Engineer: Which surface of the target does this nanobody cover? The target is holo-[acyl-carrier-protein] synthase from Bacillales.

Target sequence: MIYGIGTDLVELKRFQSIDLQRFALRICTKEEIERLPHHPTRFLESLAGRFAAKEAFSKACGTGIGAKLGWLDIEILPNQDGKPVLQIAKQAKMRLFPGKEVHAHVSITHTESYAMAMVVLEEIHNHS

Starting nanobody: EVQLVESGGGLVQAGGSLRLSCVASGITVKTNFLAWYRQPPGNERDWVATISLDLTHYADSVKGRFTVSRDNAKNTLYLQMNSLEPEDTATYYCYDLQHRIWGQGTLVTVSS

Structure prediction before any mutation:
């Protein structure tokens, strides 16, 4: 059953006028920063896409980033096939979805100028 | 306006050492994500090394031989290249990952 859906669209240019190191430390886990691609055009796209994905997740939850959900409660890393996988810190999951089993699905896309993400939250019901 | 100017390239014998410099303007080297790439003759541009968040990362082919570093007072990025091999012959480029700006490159030729 679909529990929530969220999307976010960001312009890459937004990230070119800020202190990117301070931003990255605030938004990303250390593992996420270490996994950013070394390809010259994909570094900024990947960082922007990760930001968009975390925003989309917060919208899918209906909370935004704040007291119940911090940036670092969300970690997005590629699986063995390179597909982004979104994971939520256990304590944040308990605050957001008490008594429920909710799985997050994420898709990220980008152009030369924009990054977009979509998050679908799926509530899992056990058979009985 | 972001500008990156590489220097220090030249001819060096195999086993030798060379230090490349990239002087930056329009950005602060200390707080930016910067990288070195190289383009061997007739080939595509390859990643060499990245410095970000005071962490350094290297391509497997240069690990242990090359060292990337910064001099914040001179707003300059360095690539120290030791134990050079003919396969290291390339034009070396400094790159600003945040602004996606290339330097013009400096040629390194390693003779056998």
């Amino acid at each position: 059953m679909i529990y929530g859906i969220g999307t976010d669209l960001v312009e890459l240019k937004r990230f070119q006028s800020i202190d990117l190191q301070r931003f990255a430390l605030r938004i990303c886990t250390k593992e996420e920063i270490e996994r950013l691609p070394h390809h010259p055009t994909r570094f900024l796209e990947s960082l922007a896409g990760r930001f968009a994905a975390k925003e989309a997740f917060s919208k899918a939850c209906g909370t935004g980033i704040g007291a119940k959900l911090g940036w670092l409660d969300i970690e997005i890393l590629p699986n063995q096939d390179g597909k982004p996988v979104l994971q939520i810190a256990k304590q944040a999951k308990m605050r957001l979805f008490p008594g429920k089993e909710v799985h997050a699905h994420v898709s990220i896309t980008h152009t030369e100028s924009y990054a977009m993400a979509m998050v679908v939250l799926e509530e899992i019901h056990n058979h009985s | 306006e972001v500008q990156l100017v590489e220097s220090g390239g030249g001819l060096v014998q195999a086993g030798g050492s060379l230090r490349l410099s990239c002087v930056a303007s329009g950005i602060t080297v200390k707080t930016n994500f910067l990288a070195w790439y190289r383009q061997p003759p007739g080939n595509e541009r390859d990643w060499v090394a990245t410095i970000s968040l005071d962490l350094t990362h290297y391509a497997d082919s240069v690990k242990g031989r090359f060292t990337v570093s910064r001099d914040n007072a001179k707003n300059t990025l360095y690539l120290q290249m030791n134990s050079l091999e003919p396969e290291d012959t390339a034009t070396y480029y400094c790159y600003d990952l945040q602004h996606r700006i290339w330097g013009q490159g400096t040629l390194v030729t390693v003779s056998s």

Analyst: It covers a patch of helices and loops, including the target's hydrophobic L20, I33 and F43, polar Q16 and Q21, and a loop running through H38 and P40. Numbering is sequential along each chain, without an antibody scheme. All structures and effects of swaps are computed predictions, not measurements.

Engineer: The first trial is H57Q, in the binder's CDR2, where histidine rests against target H38. Does it make a better binder?

Analyst: Yes, it is predicted to. Q57 hydrogen-bonds to the backbone of target E34, and binder L55 also meets E34, while binder L53 trades contact with I33 for a backbone bond to Q21. The flexible amide probably helps anchor this loop. H57Q enters the working design.

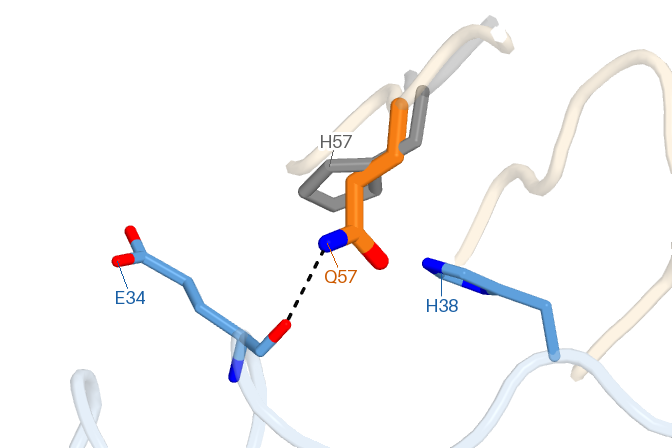
H57Q beside target E34 and H38, with the old side chain gray, the new one orange and target residues blue. Dashes in these pictures mark polar contacts in a single prediction; only those that persist from model to model count as bonds in the text.

Engineer: Binder S52, also in CDR2, only grazes target Q21. With S52W, would the complex be more or less stable?

Analyst: Much less stable, by prediction. Tryptophan reaches target Q21, L25, I33 and F43, but the binder shifts, and its F33 loses L20 and A24. The rigid ring may be too bulky to fit without displacing its neighbours.

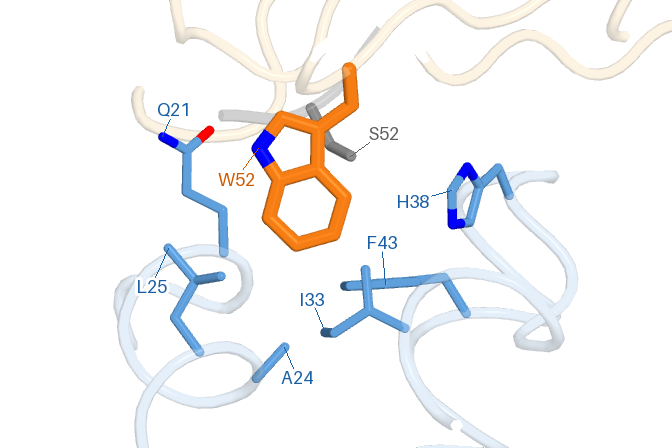
S52W with target Q21, L25, I33 and F43.

Engineer: S52M+Y95T changes that serine along with CDR3's Y95, which touches target P40 and hydrogen-bonds to its backbone. Where does this variant stand against the working design?

Analyst: Ahead in predicted binding, so both swaps carry forward. M52 nestles against target I33, L36 and F43. T95 still touches P40 without the hydrogen bond, and binder Y37 moves from P40 onto H38 and H39. Methionine may bend to fit where tryptophan cannot, and threonine may make room for the target's loop, but neither swap can be credited separately.

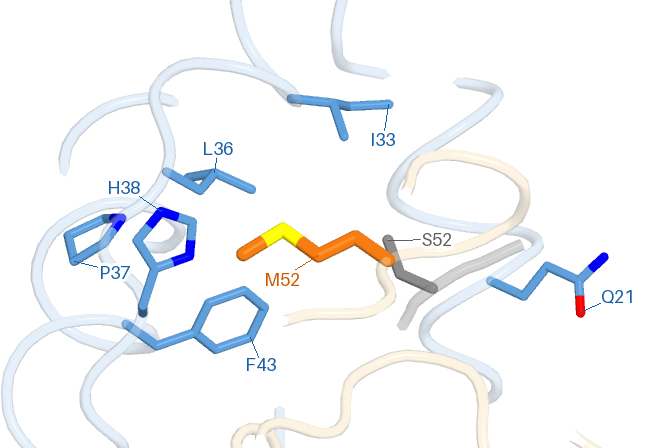
S52M with target I33, L36 and F43.

Engineer: In CDR1, N32 touches and hydrogen-bonds to target Q21. Is binding better after N32Q, or not?

Analyst: Not better; it is predicted to be about the same. Q32 gives up those contacts and just brushes target L20, while binder T31 picks up Q21, perhaps compensating. The working design keeps N32.

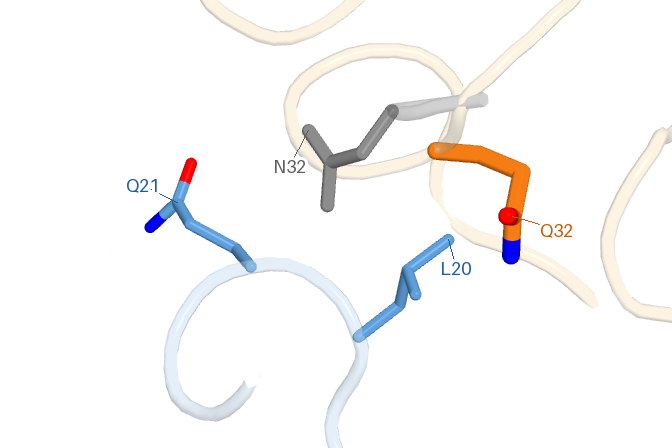
N32Q with target L20 and Q21.

Engineer: In CDR3, T95 touches target P40, and L97 lies against H38, H39, P40 and F43. Does T95S+L97P improve the binder?

Analyst: No, it is predicted to be far worse. No reliable placement on the target emerges, so there are no new contacts to read. Both swaps trim nonpolar surface, and proline also constrains the backbone, so either could be responsible.

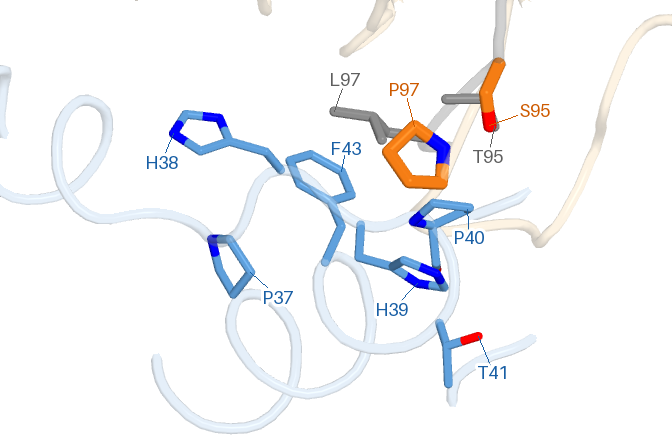
T95S+L97P laid onto the working design's pose, with target H38, H39, P40 and F43.

Engineer: CDR1's F33 sits against target L20, Q21 and F43. If F33L+T95D went in, also replacing the threonine beside target P40, would the complex gain or lose stability?

Analyst: It is expected to lose a great deal, and its bound arrangement is uncertain. Losing the aromatic ring could hurt, as could putting a charge against the target's nonpolar proline.

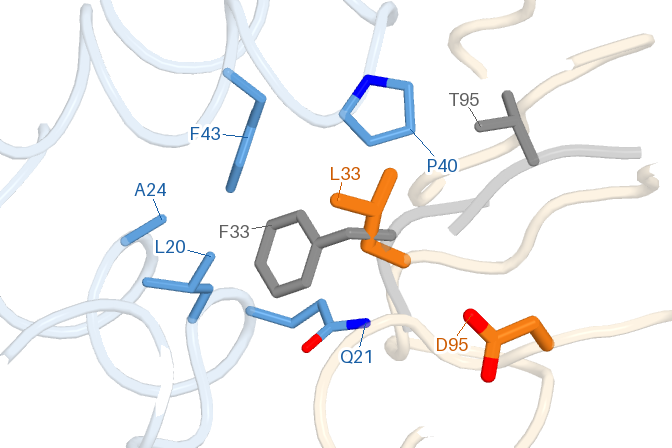
F33L+T95D with target L20, Q21, P40 and F43.

Engineer: F33H+A35I replaces the same phenylalanine and CDR1's A35, which scarcely reaches target H38. Where does it stand?

Analyst: Far behind the working design in modelled binding. H33 retains only target F43, I35 meets P40, and binder Y37 and T50 each lose an interaction with H38. A polar ring may suit the hydrophobic patch poorly, or isoleucine may crowd the target's loop.

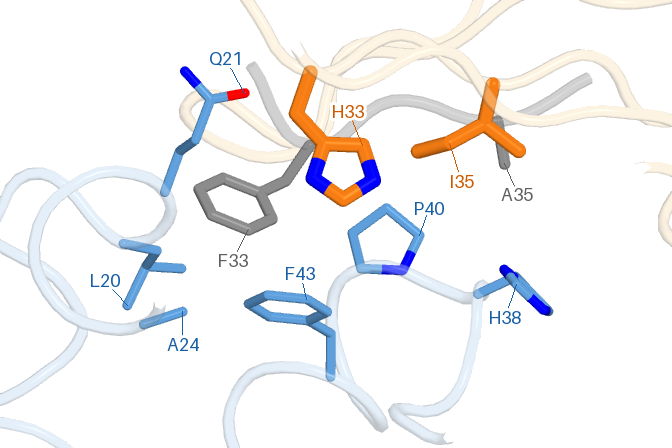
F33H+A35I with target L20, Q21, H38, P40 and F43.

Engineer: L97V shortens the binder leucine lying against target F43 and the H38 to P40 loop. Is binding better or not?

Analyst: It's far worse in the prediction, with no trustworthy bound structure. Valine is still hydrophobic, but it is shorter and branches nearer the backbone, which suggests that this site needs leucine's reach and shape.

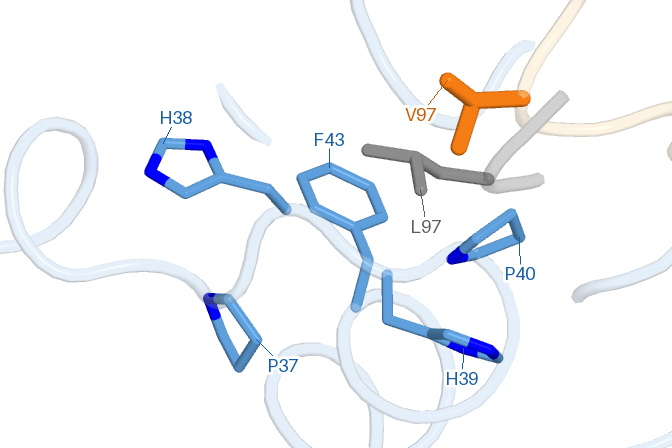
L97V with target H38, H39, P40 and F43.

Engineer: Binder N32 bonds to target Q21, and F33 touches L20, Q21 and F43. Does N32Q+F33L make a better binder?

Analyst: No, a far worse one, as modelled. Q32 bonds to Q21 through its own backbone, and L33 keeps phenylalanine's partners, but binder M52 loses L36 and L55 loses E34. Since N32Q alone changes little, F33L is the likelier cause. Touching the same residues need not mean fitting them equally well.

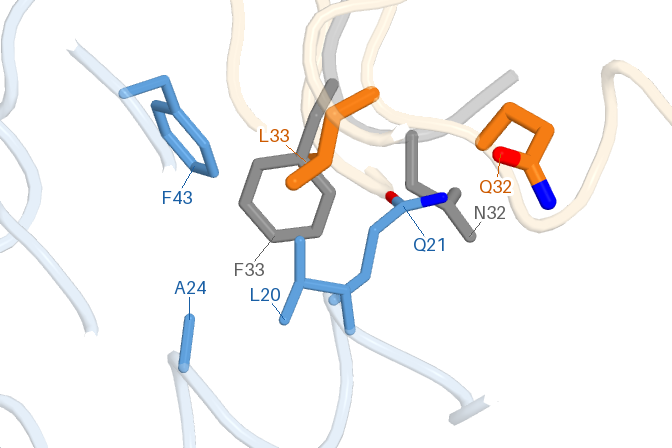
N32Q+F33L with target L20, Q21, A24 and F43.

Engineer: CDR2's T50 touches and hydrogen-bonds to target H38. Would T50Y leave the complex more or less stable?

Analyst: Much less stable, according to the prediction, which cannot place the binder with confidence. Threonine offers a hydroxyl on a compact side chain, and tyrosine probably needs more room than H38 leaves.

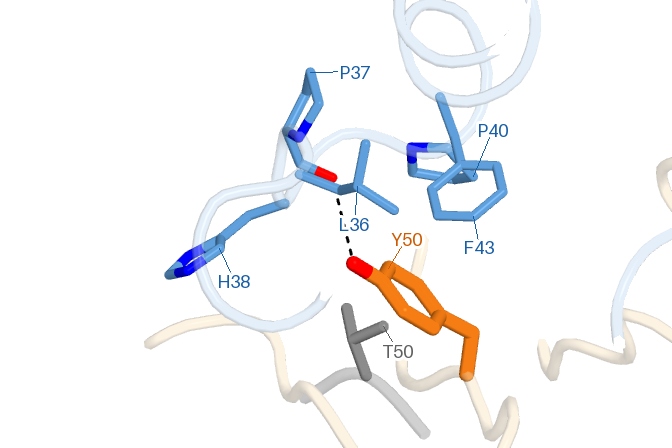
T50Y with target L36, P37, H38 and F43.

Engineer: CDR2's L55 leans on target E34, and CDR3's L97 on F43 and the H38 loop. How does L55P+L97D compare with the working design?

Analyst: It falls far behind in computed binding, and its contacts are unresolved. Burying aspartate in leucine's place is probably costly, though proline could also distort CDR2.

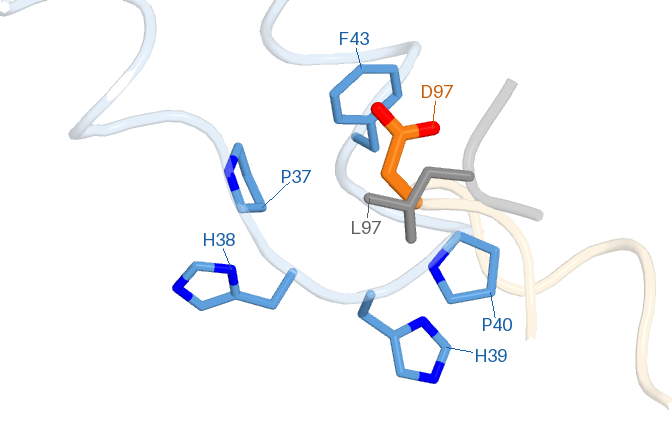
L97D laid onto the working design's pose, with target H38, H39, P40 and F43.

Engineer: L55F changes just that binder leucine beside target E34. Is binding better afterwards?

Analyst: Not better; essentially unchanged in the prediction. F55 keeps E34 and adds target I33, while binder R100 stops resting on T41. The position seems to tolerate a larger hydrophobic group without profiting from it, and L55 stays.

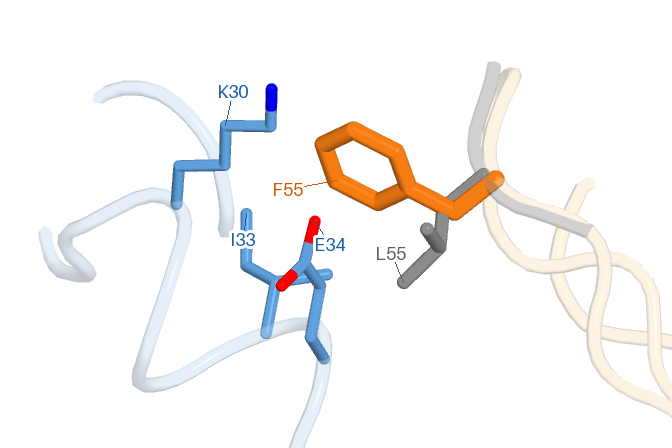
L55F with target K30, I33 and E34.

Engineer: F33M puts methionine where the binder's ring meets target L20, Q21 and F43. Is that a better binder?

Analyst: No, it is predicted to be worse. M33 reaches the same partners and new hydrogen bonds appear elsewhere, but binder M52 loses L36 and R100 no longer lies against T41. A flexible chain probably fills this space less well than a flat, nonpolar ring.

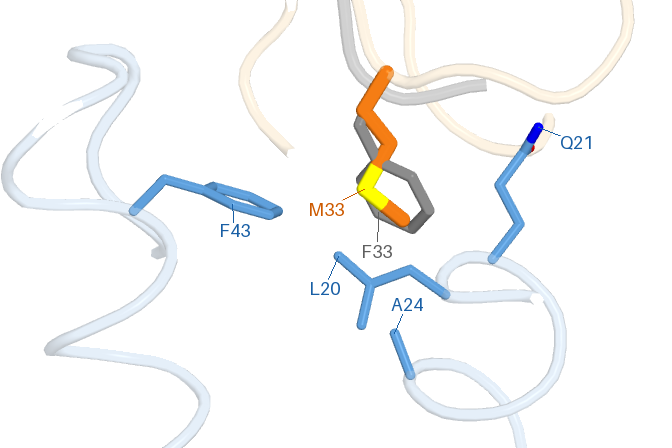
F33M with target L20, Q21, A24 and F43.

Engineer: CDR3's R100 hydrogen-bonds to the backbone of target P40 and T41, and lies against both and L44. With F33M+R100K, which also repeats the ring replacement, would the complex be more or less stable?

Analyst: Far less stable in the prediction, a larger drop than with F33M alone. M33 again keeps the ring's partners, but K100 only touches P40. The extra loss likely arises because lysine cannot reproduce the hydrogen bonds of arginine's broad guanidinium group.

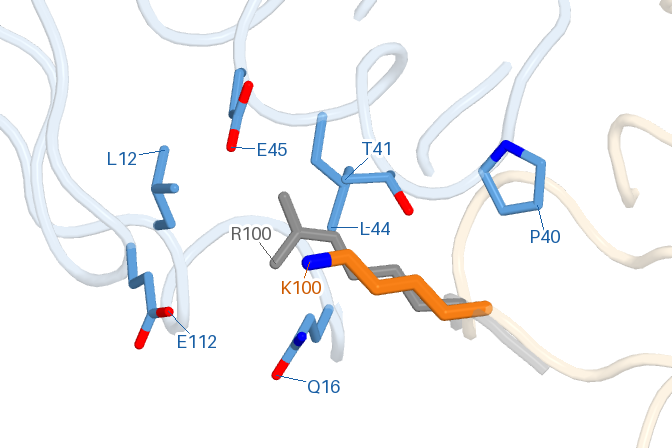
R100K with target P40, T41, L44 and E45.

Engineer: Binder Q57 bonds to the backbone of target E34 and touches H38. Where does Q57N stand relative to the working design?

Analyst: Far behind in predicted binding. N57 keeps H38 but loses the bond to E34, while binder F33 loses L20 and L97 loses H39. Asparagine has the same amide on a chain one carbon shorter, so reach appears decisive. The original histidine lacks that bond too.

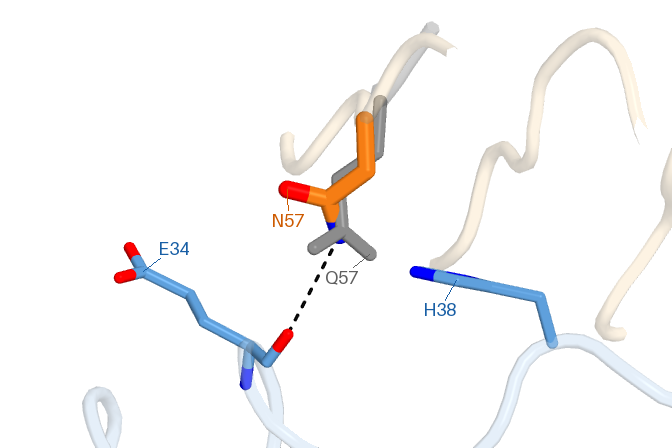
Q57N with target E34 and H38.

Engineer: Binder N32 bonds to target Q21, and T95 rests on P40. Is binding better after N32L+T95W, or not?

Analyst: It is computed to be far worse, with no dependable docking. Leucine cannot make the side-chain hydrogen bond, though N32Q loses it at little cost. Tryptophan might crowd P40, yet tyrosine fits there in the starting design, so the cause remains open.

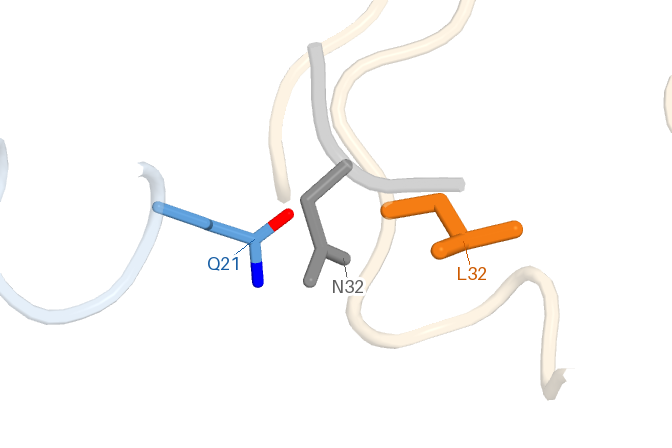
N32L with target Q21.

Engineer: CDR3's Q98 hydrogen-bonds to the backbone of target F15 and I18, bonds to Q16 through its own backbone, and touches Q16 and L20. Does Q98Y make a better binder?

Analyst: No, the prediction is a far worse one, without a credible bound position. Tyrosine probably cannot fit where the slim amide meets the target's backbone.

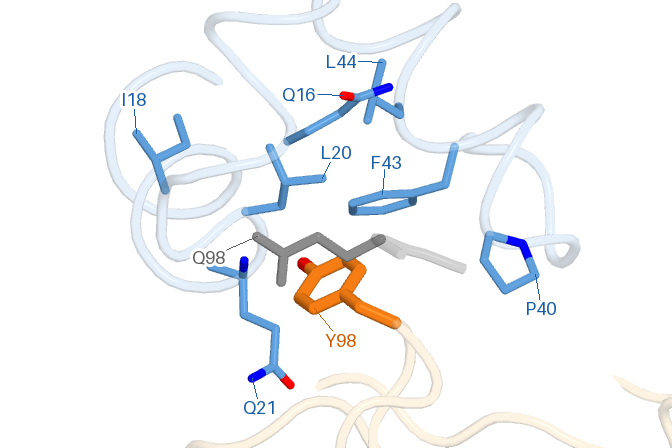
Q98Y with target Q16, I18 and L20.

Engineer: Which design is best overall?

Analyst: The working design with H57Q+S52M+Y95T. It is predicted to bind far better than the start, with a confidently modelled interface.

Final sequence: EVQLVESGGGLVQAGGSLRLSCVASGITVKTNFLAWYRQPPGNERDWVATIMLDLTQYADSVKGRFTVSRDNAKNTLYLQMNSLEPEDTATYYCTDLQHRIWGQGTLVTVSS

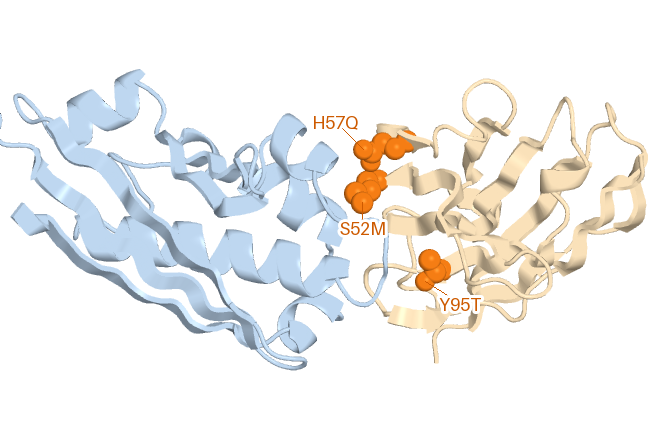
The final complex, with the target pale blue, the binder pale orange and the H57Q+S52M+Y95T side chains as orange spheres.

Engineer: What does this target want from a binder?

Analyst: The predictions favor closely fitted hydrophobic side chains around target F43: phenylalanine at binder position 33, leucine at 97, and flexible methionine at 52, whose support comes only in combination with threonine at 95. Around these, they favor polar side chains long enough to reach the target's backbone, namely binder Q57, Q98 and R100, with compact T50 beside target H38. There is some latitude for glutamine at binder position 32 and phenylalanine at 55.

They disfavor large rings at binder positions 50, 52 and 98, shorter side chains at 57 and 97, replacing the phenylalanine at 33, and probably lysine at 100. On this surface, even a chemically similar swap can sharply weaken predicted binding when it changes reach or shape.